Editing a nanobody against a bacterial cyclic nucleotide-binding domain-containing protein

Target sequence: MPTDIGTLESLDIFEGLAYKELEQIAPLMNSARVTEGEVLTRRDDPAHTFFVILSGNFMLYFKENRAFTLHKKGDIMGWSTVVPPFKYRGTSVALTDGEILTMSAQEFLRLIQENSGLSDKIMRKINTVAEERMPFVKGE

Starting nanobody: QVQLQESGGGLVQAGGSLRLSCAASGSVFGIDYMGWYRQAPGKQREFVAISTKRIIFIAGSVKGRFTISRDNAKNTVYLQMNSLEPEDTAVYYCNVEINGVEYWGQGTQVTVSA

Here is the predicted structure of the unmutated complex.
């Protein structure tokens, strides 16, 4: 189901976006339920789906058993959908039942490519998340 | 407020066994999961095992040697560590999440001698 704008306004990844920019994003996002144990991403798979957490707990798992959990509404998985080489850097698993928002990588890339102002805002957030998680990806 | 009490660490010979425990007390309604991470000196903290309400996740490097279990009446998680190797030497941290808030123990040292 498409997501309403009120839900998007509460999410950190969309901080600073104008209402009209959120109106462009809302039709591209779909809500879905996840069940405990469900695998959402696998390390090294092509990154076809971007995820935002609405509820539930998730573990991101990397090489050499480096791992951390995500549990805050608005936390994201699959930032690699818009960052070369467009492959997931980790495996994501639901630790509880939960609810997520999804956007296809194709739609996400098109949105970013066609909207420079929106792109600048979102890519800053994406890059911040990537930088925060890189120590787990690289093992440093 | 939540308090975590870890125990069971120590020095053991290679091939030996240890059992770690972590008891959660205080405002412990609604535990989502309990588990264990470890950190060797100079290395990043790594995942060992997590027990959710319904399933268990165990790191590949210790699968078959370590098992995790919970006593829900006591809000306690256990890590049974068998066939210990020197590479298992680390500080082991209890990790618990309650109502979206993550808690960590102070850590217990496990040292495995050759």

The target was a bacterial cyclic nucleotide-binding domain-containing protein, possibly just one domain of it. Every structure and outcome here came from structure prediction, so the effects on binding are plausible guesses and were never measured. Residues are numbered sequentially along each chain, with no antibody numbering scheme, and all edits were in the nanobody.

The site spanned several strands and their neighbouring loops. Nanobody framework residues Tyr37 and Phe47 lay against a patch formed by target Met59, Tyr61 and Ala67. CDR2 covered target Val93 and Leu95 and reached the acidic loop residues Glu36 and Asp97. CDR1 met target Asn57, Leu95 and Thr96, while CDR3 sat by target Asn57, Thr69 and His71. Each design was made from the running best, initially the starting nanobody.

1. The edit p.Arg54Thr replaced a CDR2 arginine that formed salt bridges with target Glu36 and Asp97, and also hydrogen-bonded to Glu36 through its backbone. The design came out behind the start in the prediction. It had no reliable placement on the target, plausibly because a short, neutral threonine could not pair with the two carboxylates.

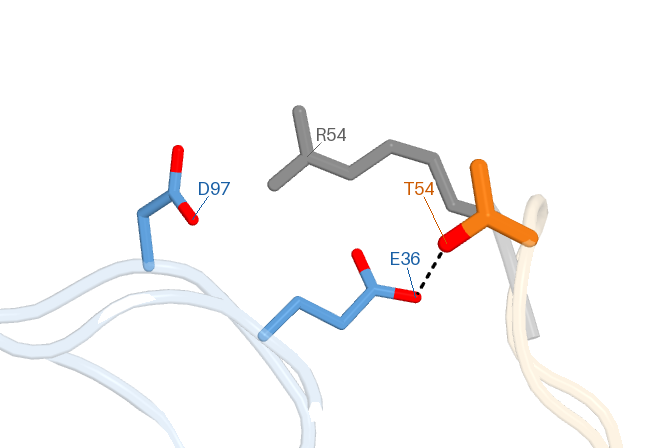
The edit p.Arg54Thr beside target Glu36 and Asp97, with the old side chain gray, the new one orange and target residues blue. Here and below, any dashes link polar atoms that lie close in one sampled model; the text goes by what most predictions agree on, which may be fewer bonds.

2. Here p.Arg54Asp changed the same salt-bridging arginine, and p.Glu102Trp replaced a CDR3 glutamate hydrogen-bonded to target Thr69. The prediction put the pair behind the start and left its pose uncertain. Aspartate could have been repelled by the acidic loops, and tryptophan could have crowded a polar contact, but their effects could not be separated.

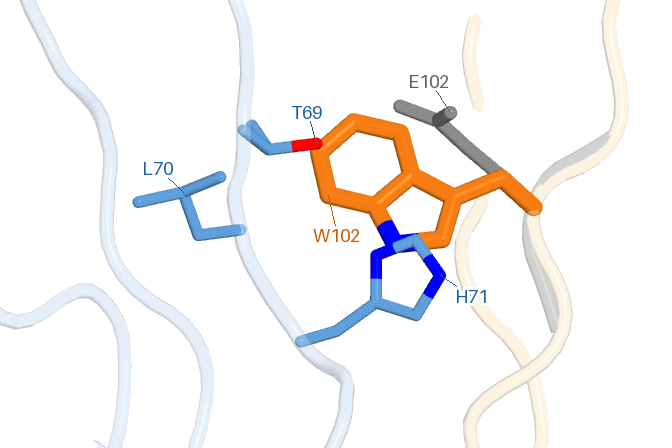
The edit p.Glu102Trp near target Thr69, Leu70 and His71, with the variant laid onto the earlier design's pose.

3. In CDR3, p.Gly100Leu added a side chain where glycine had only grazed target His71. This design fell behind in the prediction, so the start remained the running best. No dependable pose emerged. The loop may have needed glycine's backbone freedom, or there may have been too little room for leucine.

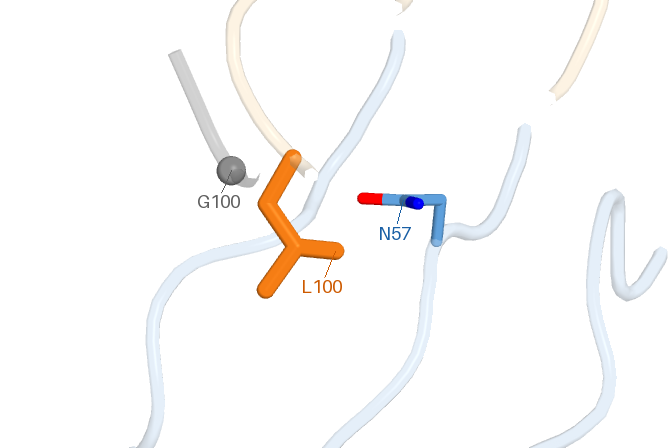
The edit p.Gly100Leu, shown with target Asn57.

4. The edit p.Glu102Asp shortened the CDR3 side chain that hydrogen-bonded to target Thr69, while keeping its charge. It came out ahead in the prediction and became the running best. Nanobody Asp102 hydrogen-bonded to both Thr69 and His71 of the target, suggesting that the shorter side chain held its carboxylate in a better position for this polar patch.

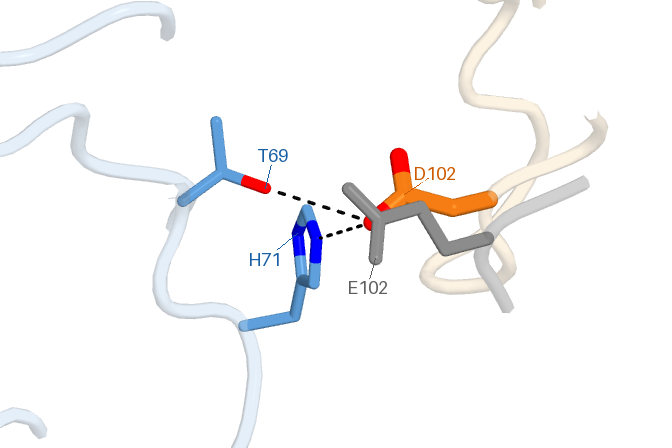
The edit p.Glu102Asp beside target Thr69 and His71.

5. In CDR1, p.Asp32Glu lengthened an aspartate that, in the running best, hydrogen-bonded to target Asn57 and rested against Thr96. The result was behind in the prediction, with no trustworthy interface to inspect. The extra methylene may have carried the carboxylate past its partner.

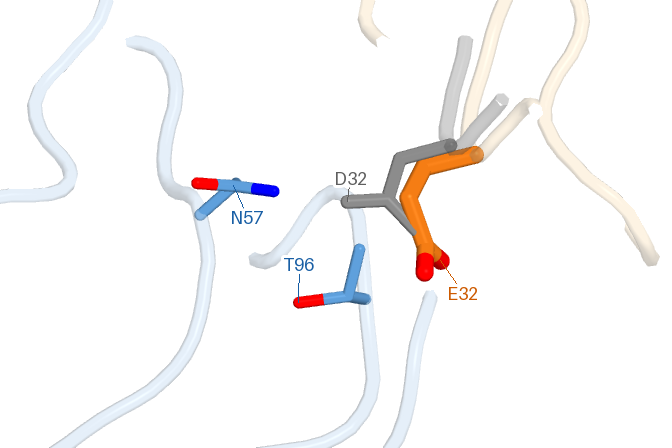
The edit p.Asp32Glu with target Asn57 and Thr96.

6. The edit p.Thr52Arg replaced a CDR2 threonine that hydrogen-bonded to target Glu36 and lay against Leu95. It landed far behind the running best in the prediction, and its position on the target was unresolved. Although a positive charge might seem suited to the target's Glu36, this spot probably needed something compact, with threonine's hydroxyl for the acid and its methyl for the leucine.

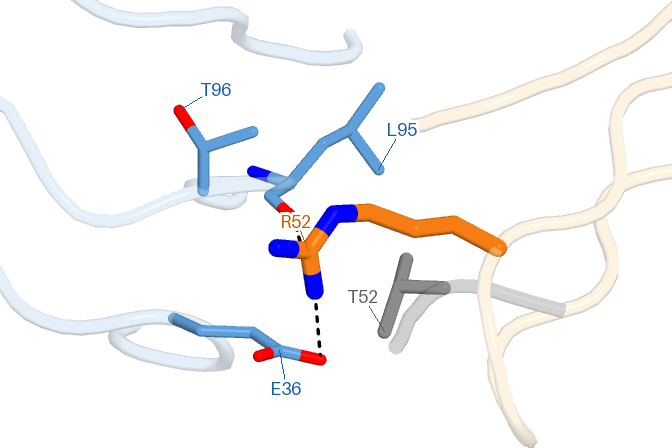
The edit p.Thr52Arg among target Glu36, Leu95 and Thr96.

7. One residue along, p.Lys53Arg exchanged basic side chains at a position whose backbone hydrogen-bonded to target Glu36. The prediction placed this design ahead, and Arg53 joined Asp102 in the running best. The backbone bond persisted, and nanobody Glu46 gained a contact with target Arg66 elsewhere. The local contacts did not explain the gain, though arginine's broad charged group may have suited the acidic surroundings.

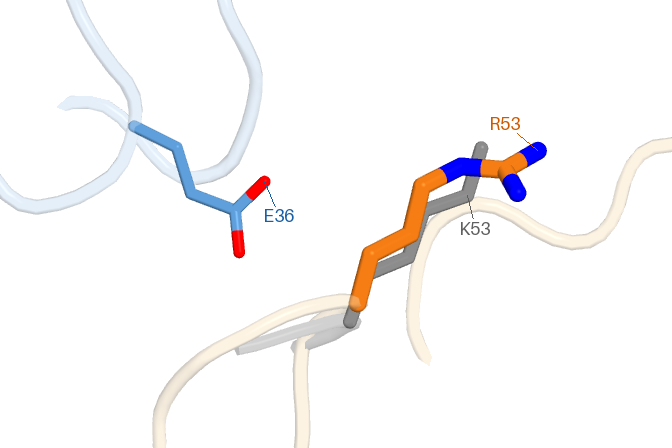
The edit p.Lys53Arg next to target Glu36.

8. Two CDR2 edits came together, p.Arg54Tyr and p.Phe57Val. In the running best, the arginine lay against target Glu36, bonded to it through the backbone and formed a salt bridge with Asp97, while the phenylalanine covered target Val93 and Leu95. The design came out far behind in the prediction and could not be placed with confidence. Loss of the charge, reduced hydrophobic cover or both could have been responsible.

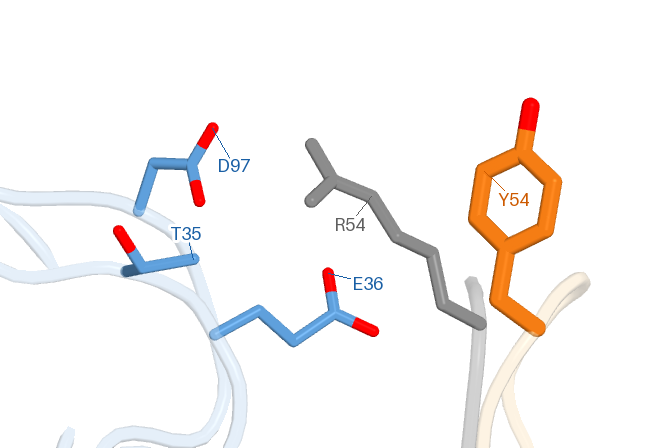
The edit p.Arg54Tyr near target Thr35, Glu36 and Asp97, with the variant superimposed on the earlier design's pose.

9. This design combined p.Thr52Met with p.Arg53Tyr. The threonine had touched target Glu36 and Leu95, and both old residues had hydrogen-bonded to Glu36, the arginine through its backbone. In the prediction the pair finished far behind, without a settled pose. Removing a hydroxyl and a positive charge beside an acidic loop was a likely cause, though neither edit could be blamed individually.

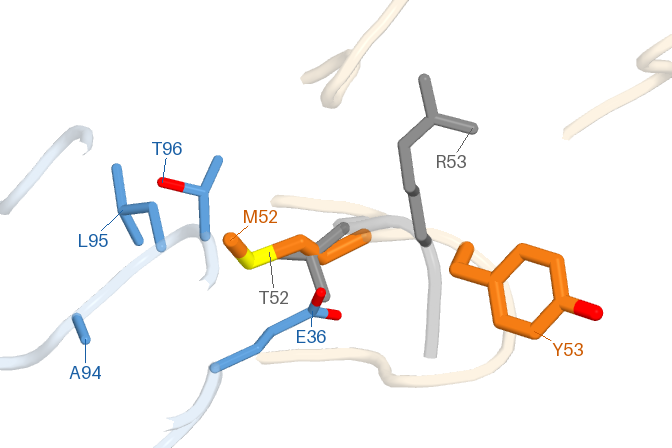
The edits p.Thr52Met and p.Arg53Tyr, laid onto the earlier design's pose, with target Glu36, Ala94, Leu95 and Thr96.

10. The edit p.Arg53Gln put a neutral, polar side chain on the residue whose backbone bonded to target Glu36. The prediction left it far behind the running best, with no reliable contacts to read. Glutamine could in principle make the same backbone bond, so the positive charge shared by lysine and arginine probably mattered, even without a direct salt bridge.

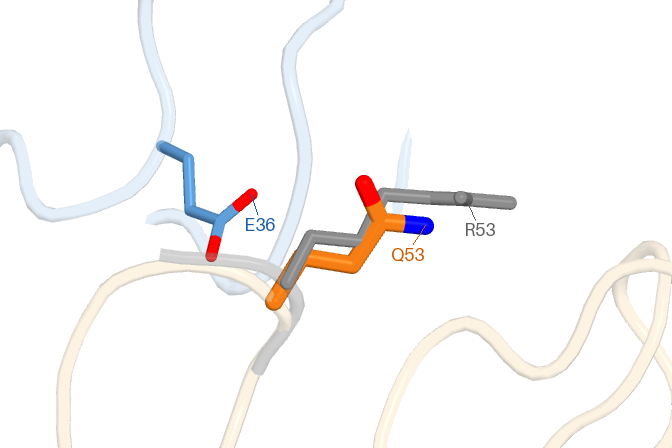
The edit p.Arg53Gln beside target Glu36.

11. In CDR1, p.Tyr33Phe removed the hydroxyl from a ring that rested on target Asn57, Leu95 and Thr96. This design came out far behind in the prediction, and its pose was uncertain. The packing contacts alone did not account for so large an effect. The hydroxyl may have provided a polar match to the target's nearby asparagine or threonines.

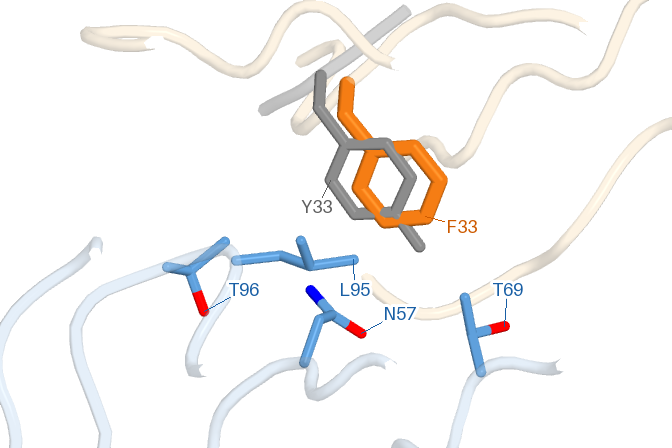
The edit p.Tyr33Phe among target Asn57, Thr69, Leu95 and Thr96.

12. With p.Arg54Val, a small, branched hydrophobic residue replaced the arginine that contacted target Glu36 and paired with Asp97. It fell far behind in the prediction and found no convincing placement. As with threonine at this position, the likely problem was a side chain with neither the reach nor the charge to engage the acids.

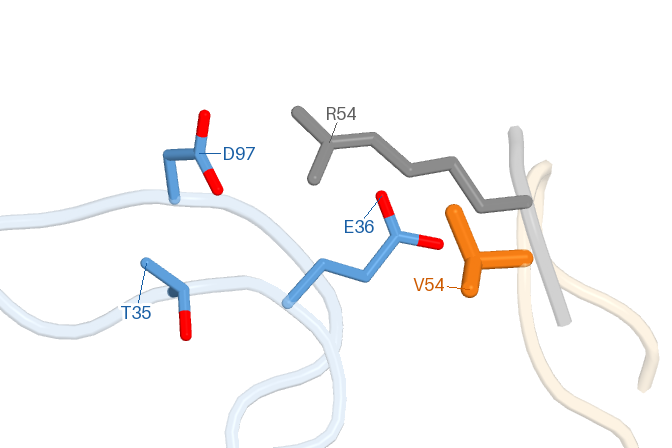
The edit p.Arg54Val with target Thr35, Glu36 and Asp97.

13. The edits p.Arg54Lys and p.Phe57Trp kept a basic residue by target Glu36 and Asp97 and an aromatic one where phenylalanine had covered target Val93 and Leu95. The prediction put the design far behind. Lysine retained the Glu36 contacts but lacked the Asp97 salt bridge, and tryptophan lay against target Met59 instead. Nanobody Asp32 and Tyr33 gained hydrogen bonds to target Asn57 and Thr69, respectively. However, nanobody Gln44 lost its packing against target Pro135 and Phe136, and nanobody Arg45 lost its backbone pairing with target Ala67. Together, the two edits seemed to have shifted the wider interface.

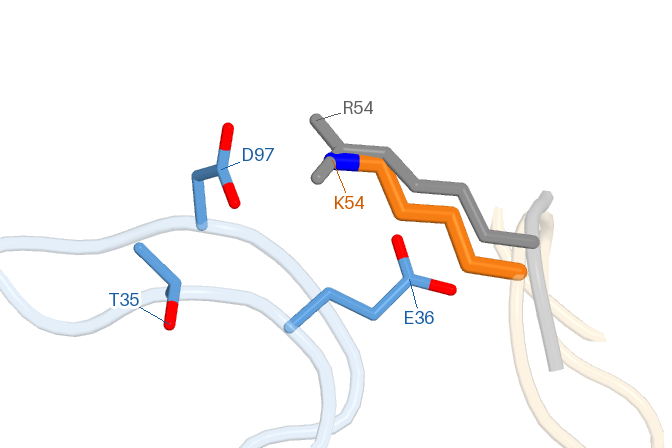
The edit p.Arg54Lys near target Thr35, Glu36 and Asp97.

14. In CDR2, p.Ile50Val trimmed a side chain touching target Met59, while p.Ala59Val enlarged one touching target Asn65. The combination ended far behind in the prediction, with no well-defined pose. The first edit may have loosened a hydrophobic contact and the second may have crowded the asparagine, but neither was tried alone.

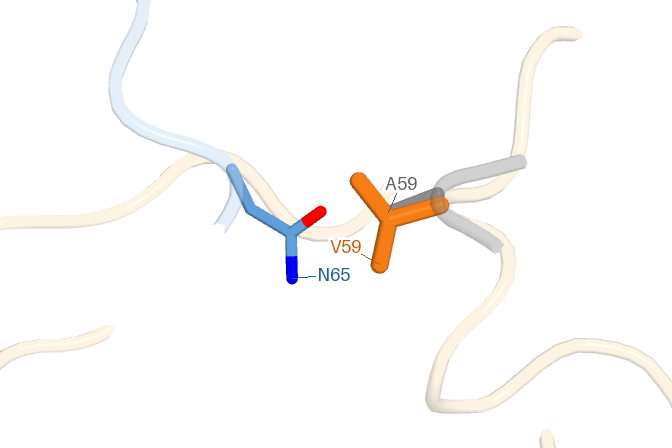
The edit p.Ala59Val beside target Asn65.

15. The edit p.Arg53Pro altered both the side chain and the backbone of a residue whose main chain hydrogen-bonded to target Glu36. It came out far behind the running best in the prediction, and no dependable complex emerged. Proline lacks both the positive charge and a backbone amide hydrogen, and its ring might also have distorted the loop.

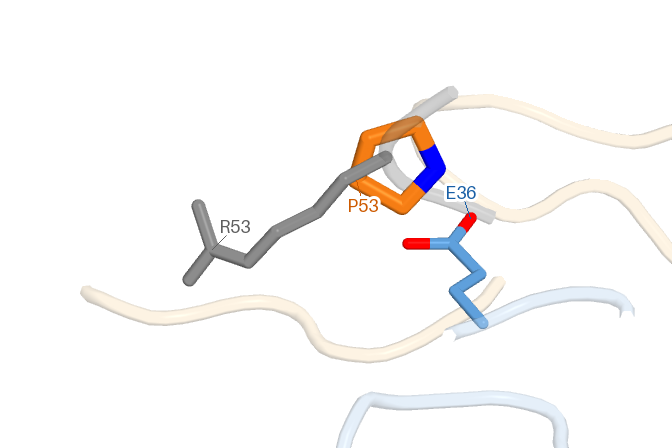
The edit p.Arg53Pro next to target Glu36.

16. This design paired p.Ile55Val in CDR2 with p.Glu97Gly in CDR3. The isoleucine had leaned on target Glu36, and the glutamate had touched and hydrogen-bonded to target Asn57. The design came out far ahead in the prediction, and both edits entered the running best. Valine only brushed target Glu36 and Gly37, glycine made no persistent target contact, and nanobody Phe57 gained packing against target Gly37. These contacts hardly explained the size of the gain. Less bulk may have let the loops settle, or losing a negative charge may have helped, but neither edit was isolated.

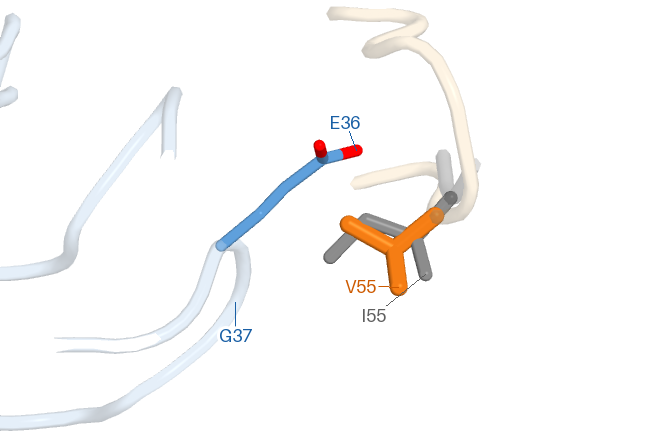
The edit p.Ile55Val with target Glu36 and Gly37.

17. The edit p.Val28Thr introduced a hydroxyl at a CDR1 position that had no consistent contact with the target. The design came out about level in the prediction, and the edit was not carried forward. Threonine made no lasting contact either, which probably explained why a swap of similar size mattered so little.

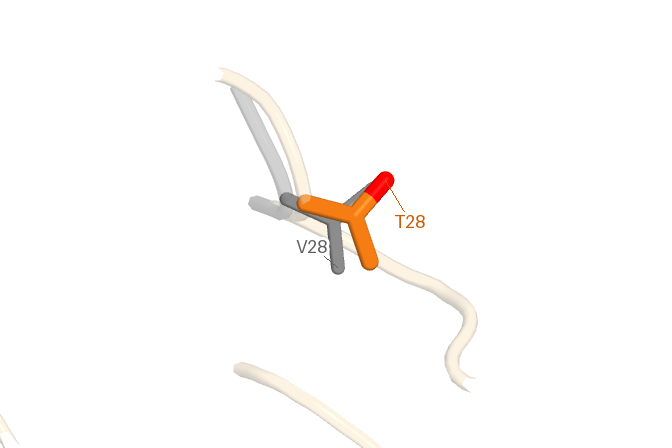
The edit p.Val28Thr, with no target residue close enough to be drawn.

18. Here p.Phe57Tyr added a hydroxyl to the ring covering target Gly37, Val93 and Leu95, and p.Asn95Ile replaced a CDR3 residue that just grazed target Thr69. The prediction placed the pair far behind, leaving the running best unchanged. Tyrosine stayed on target Val93 and Leu95 and hydrogen-bonded to the backbone of Ala94, but no longer packed against Gly37. Isoleucine still only skimmed target Thr69, and nanobody Tyr37 lost its contact with target Met59. The new bond apparently did not compensate for the other changes, and either edit could have been responsible.

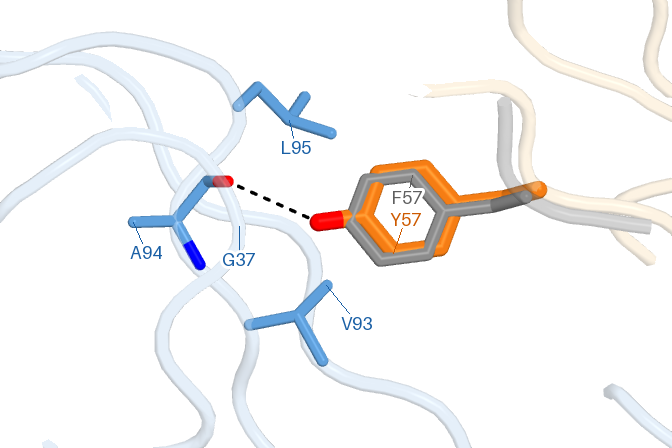
The edit p.Phe57Tyr among target Gly37, Val93, Ala94 and Leu95.

The best overall was design 16, which carried p.Lys53Arg, p.Ile55Val, p.Glu97Gly and p.Glu102Asp. It came out far ahead of the start in the prediction, and its interface was modelled with confidence.

Final nanobody: QVQLQESGGGLVQAGGSLRLSCAASGSVFGIDYMGWYRQAPGKQREFVAISTRRVIFIAGSVKGRFTISRDNAKNTVYLQMNSLEPEDTAVYYCNVGINGVDYWGQGTQVTVSA

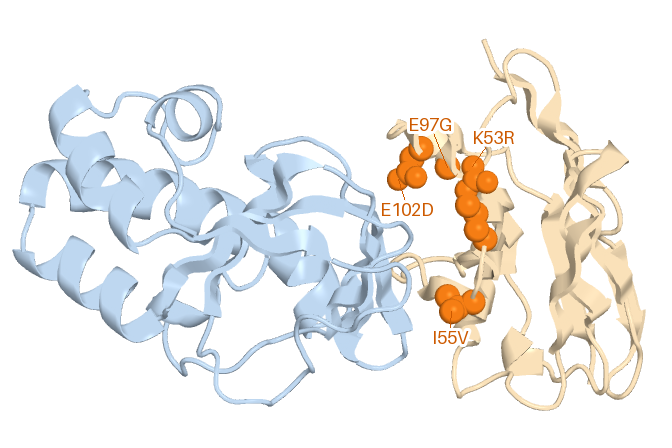
The whole final complex, with the target pale blue, the nanobody pale orange and the side chains that differ from the start as orange spheres.

Against this target, the predictions favored a positively charged CDR2 facing the acidic loops. Nanobody Arg54 formed salt bridges with target Glu36 and Asp97, and every design that replaced it fell behind. Arginine also did best at nanobody position 53, followed by lysine, while the compact Thr52 supplied a hydrogen bond to target Glu36. Beside these polar contacts, nanobody Phe57 covered target Gly37, Val93 and Leu95, and nanobody Ile50 touched target Met59 and Leu95. Both hydrophobic residues seemed worth keeping, although they were changed only in paired edits.

In the other loops, the predictions favored tyrosine at nanobody position 33, which hydrogen-bonded to target Asn57 in the final complex. They also favored aspartate over glutamate at nanobody positions 32 and 102, and glycine at 100, whose backbone bonded to target His71. The smaller nanobody residues Val55 and Gly97 were favored as a pair. The framework supplied much of the remaining interface, with its Tyr37 and Phe47 on target Met59 and Ala67, and its Arg45 and Phe47 backbones paired with those of target Ala67 and Asn65. Those framework positions were never edited, so their tolerance remained unknown.

The predictions argued against removing positive charge at nanobody positions 53 and 54, putting long side chains at 52 or bulk at 100, and dropping the hydroxyl of Tyr33. Even edits that preserved a residue's general chemistry could fall well behind, so side-chain length and shape appeared to matter alongside charge and polarity.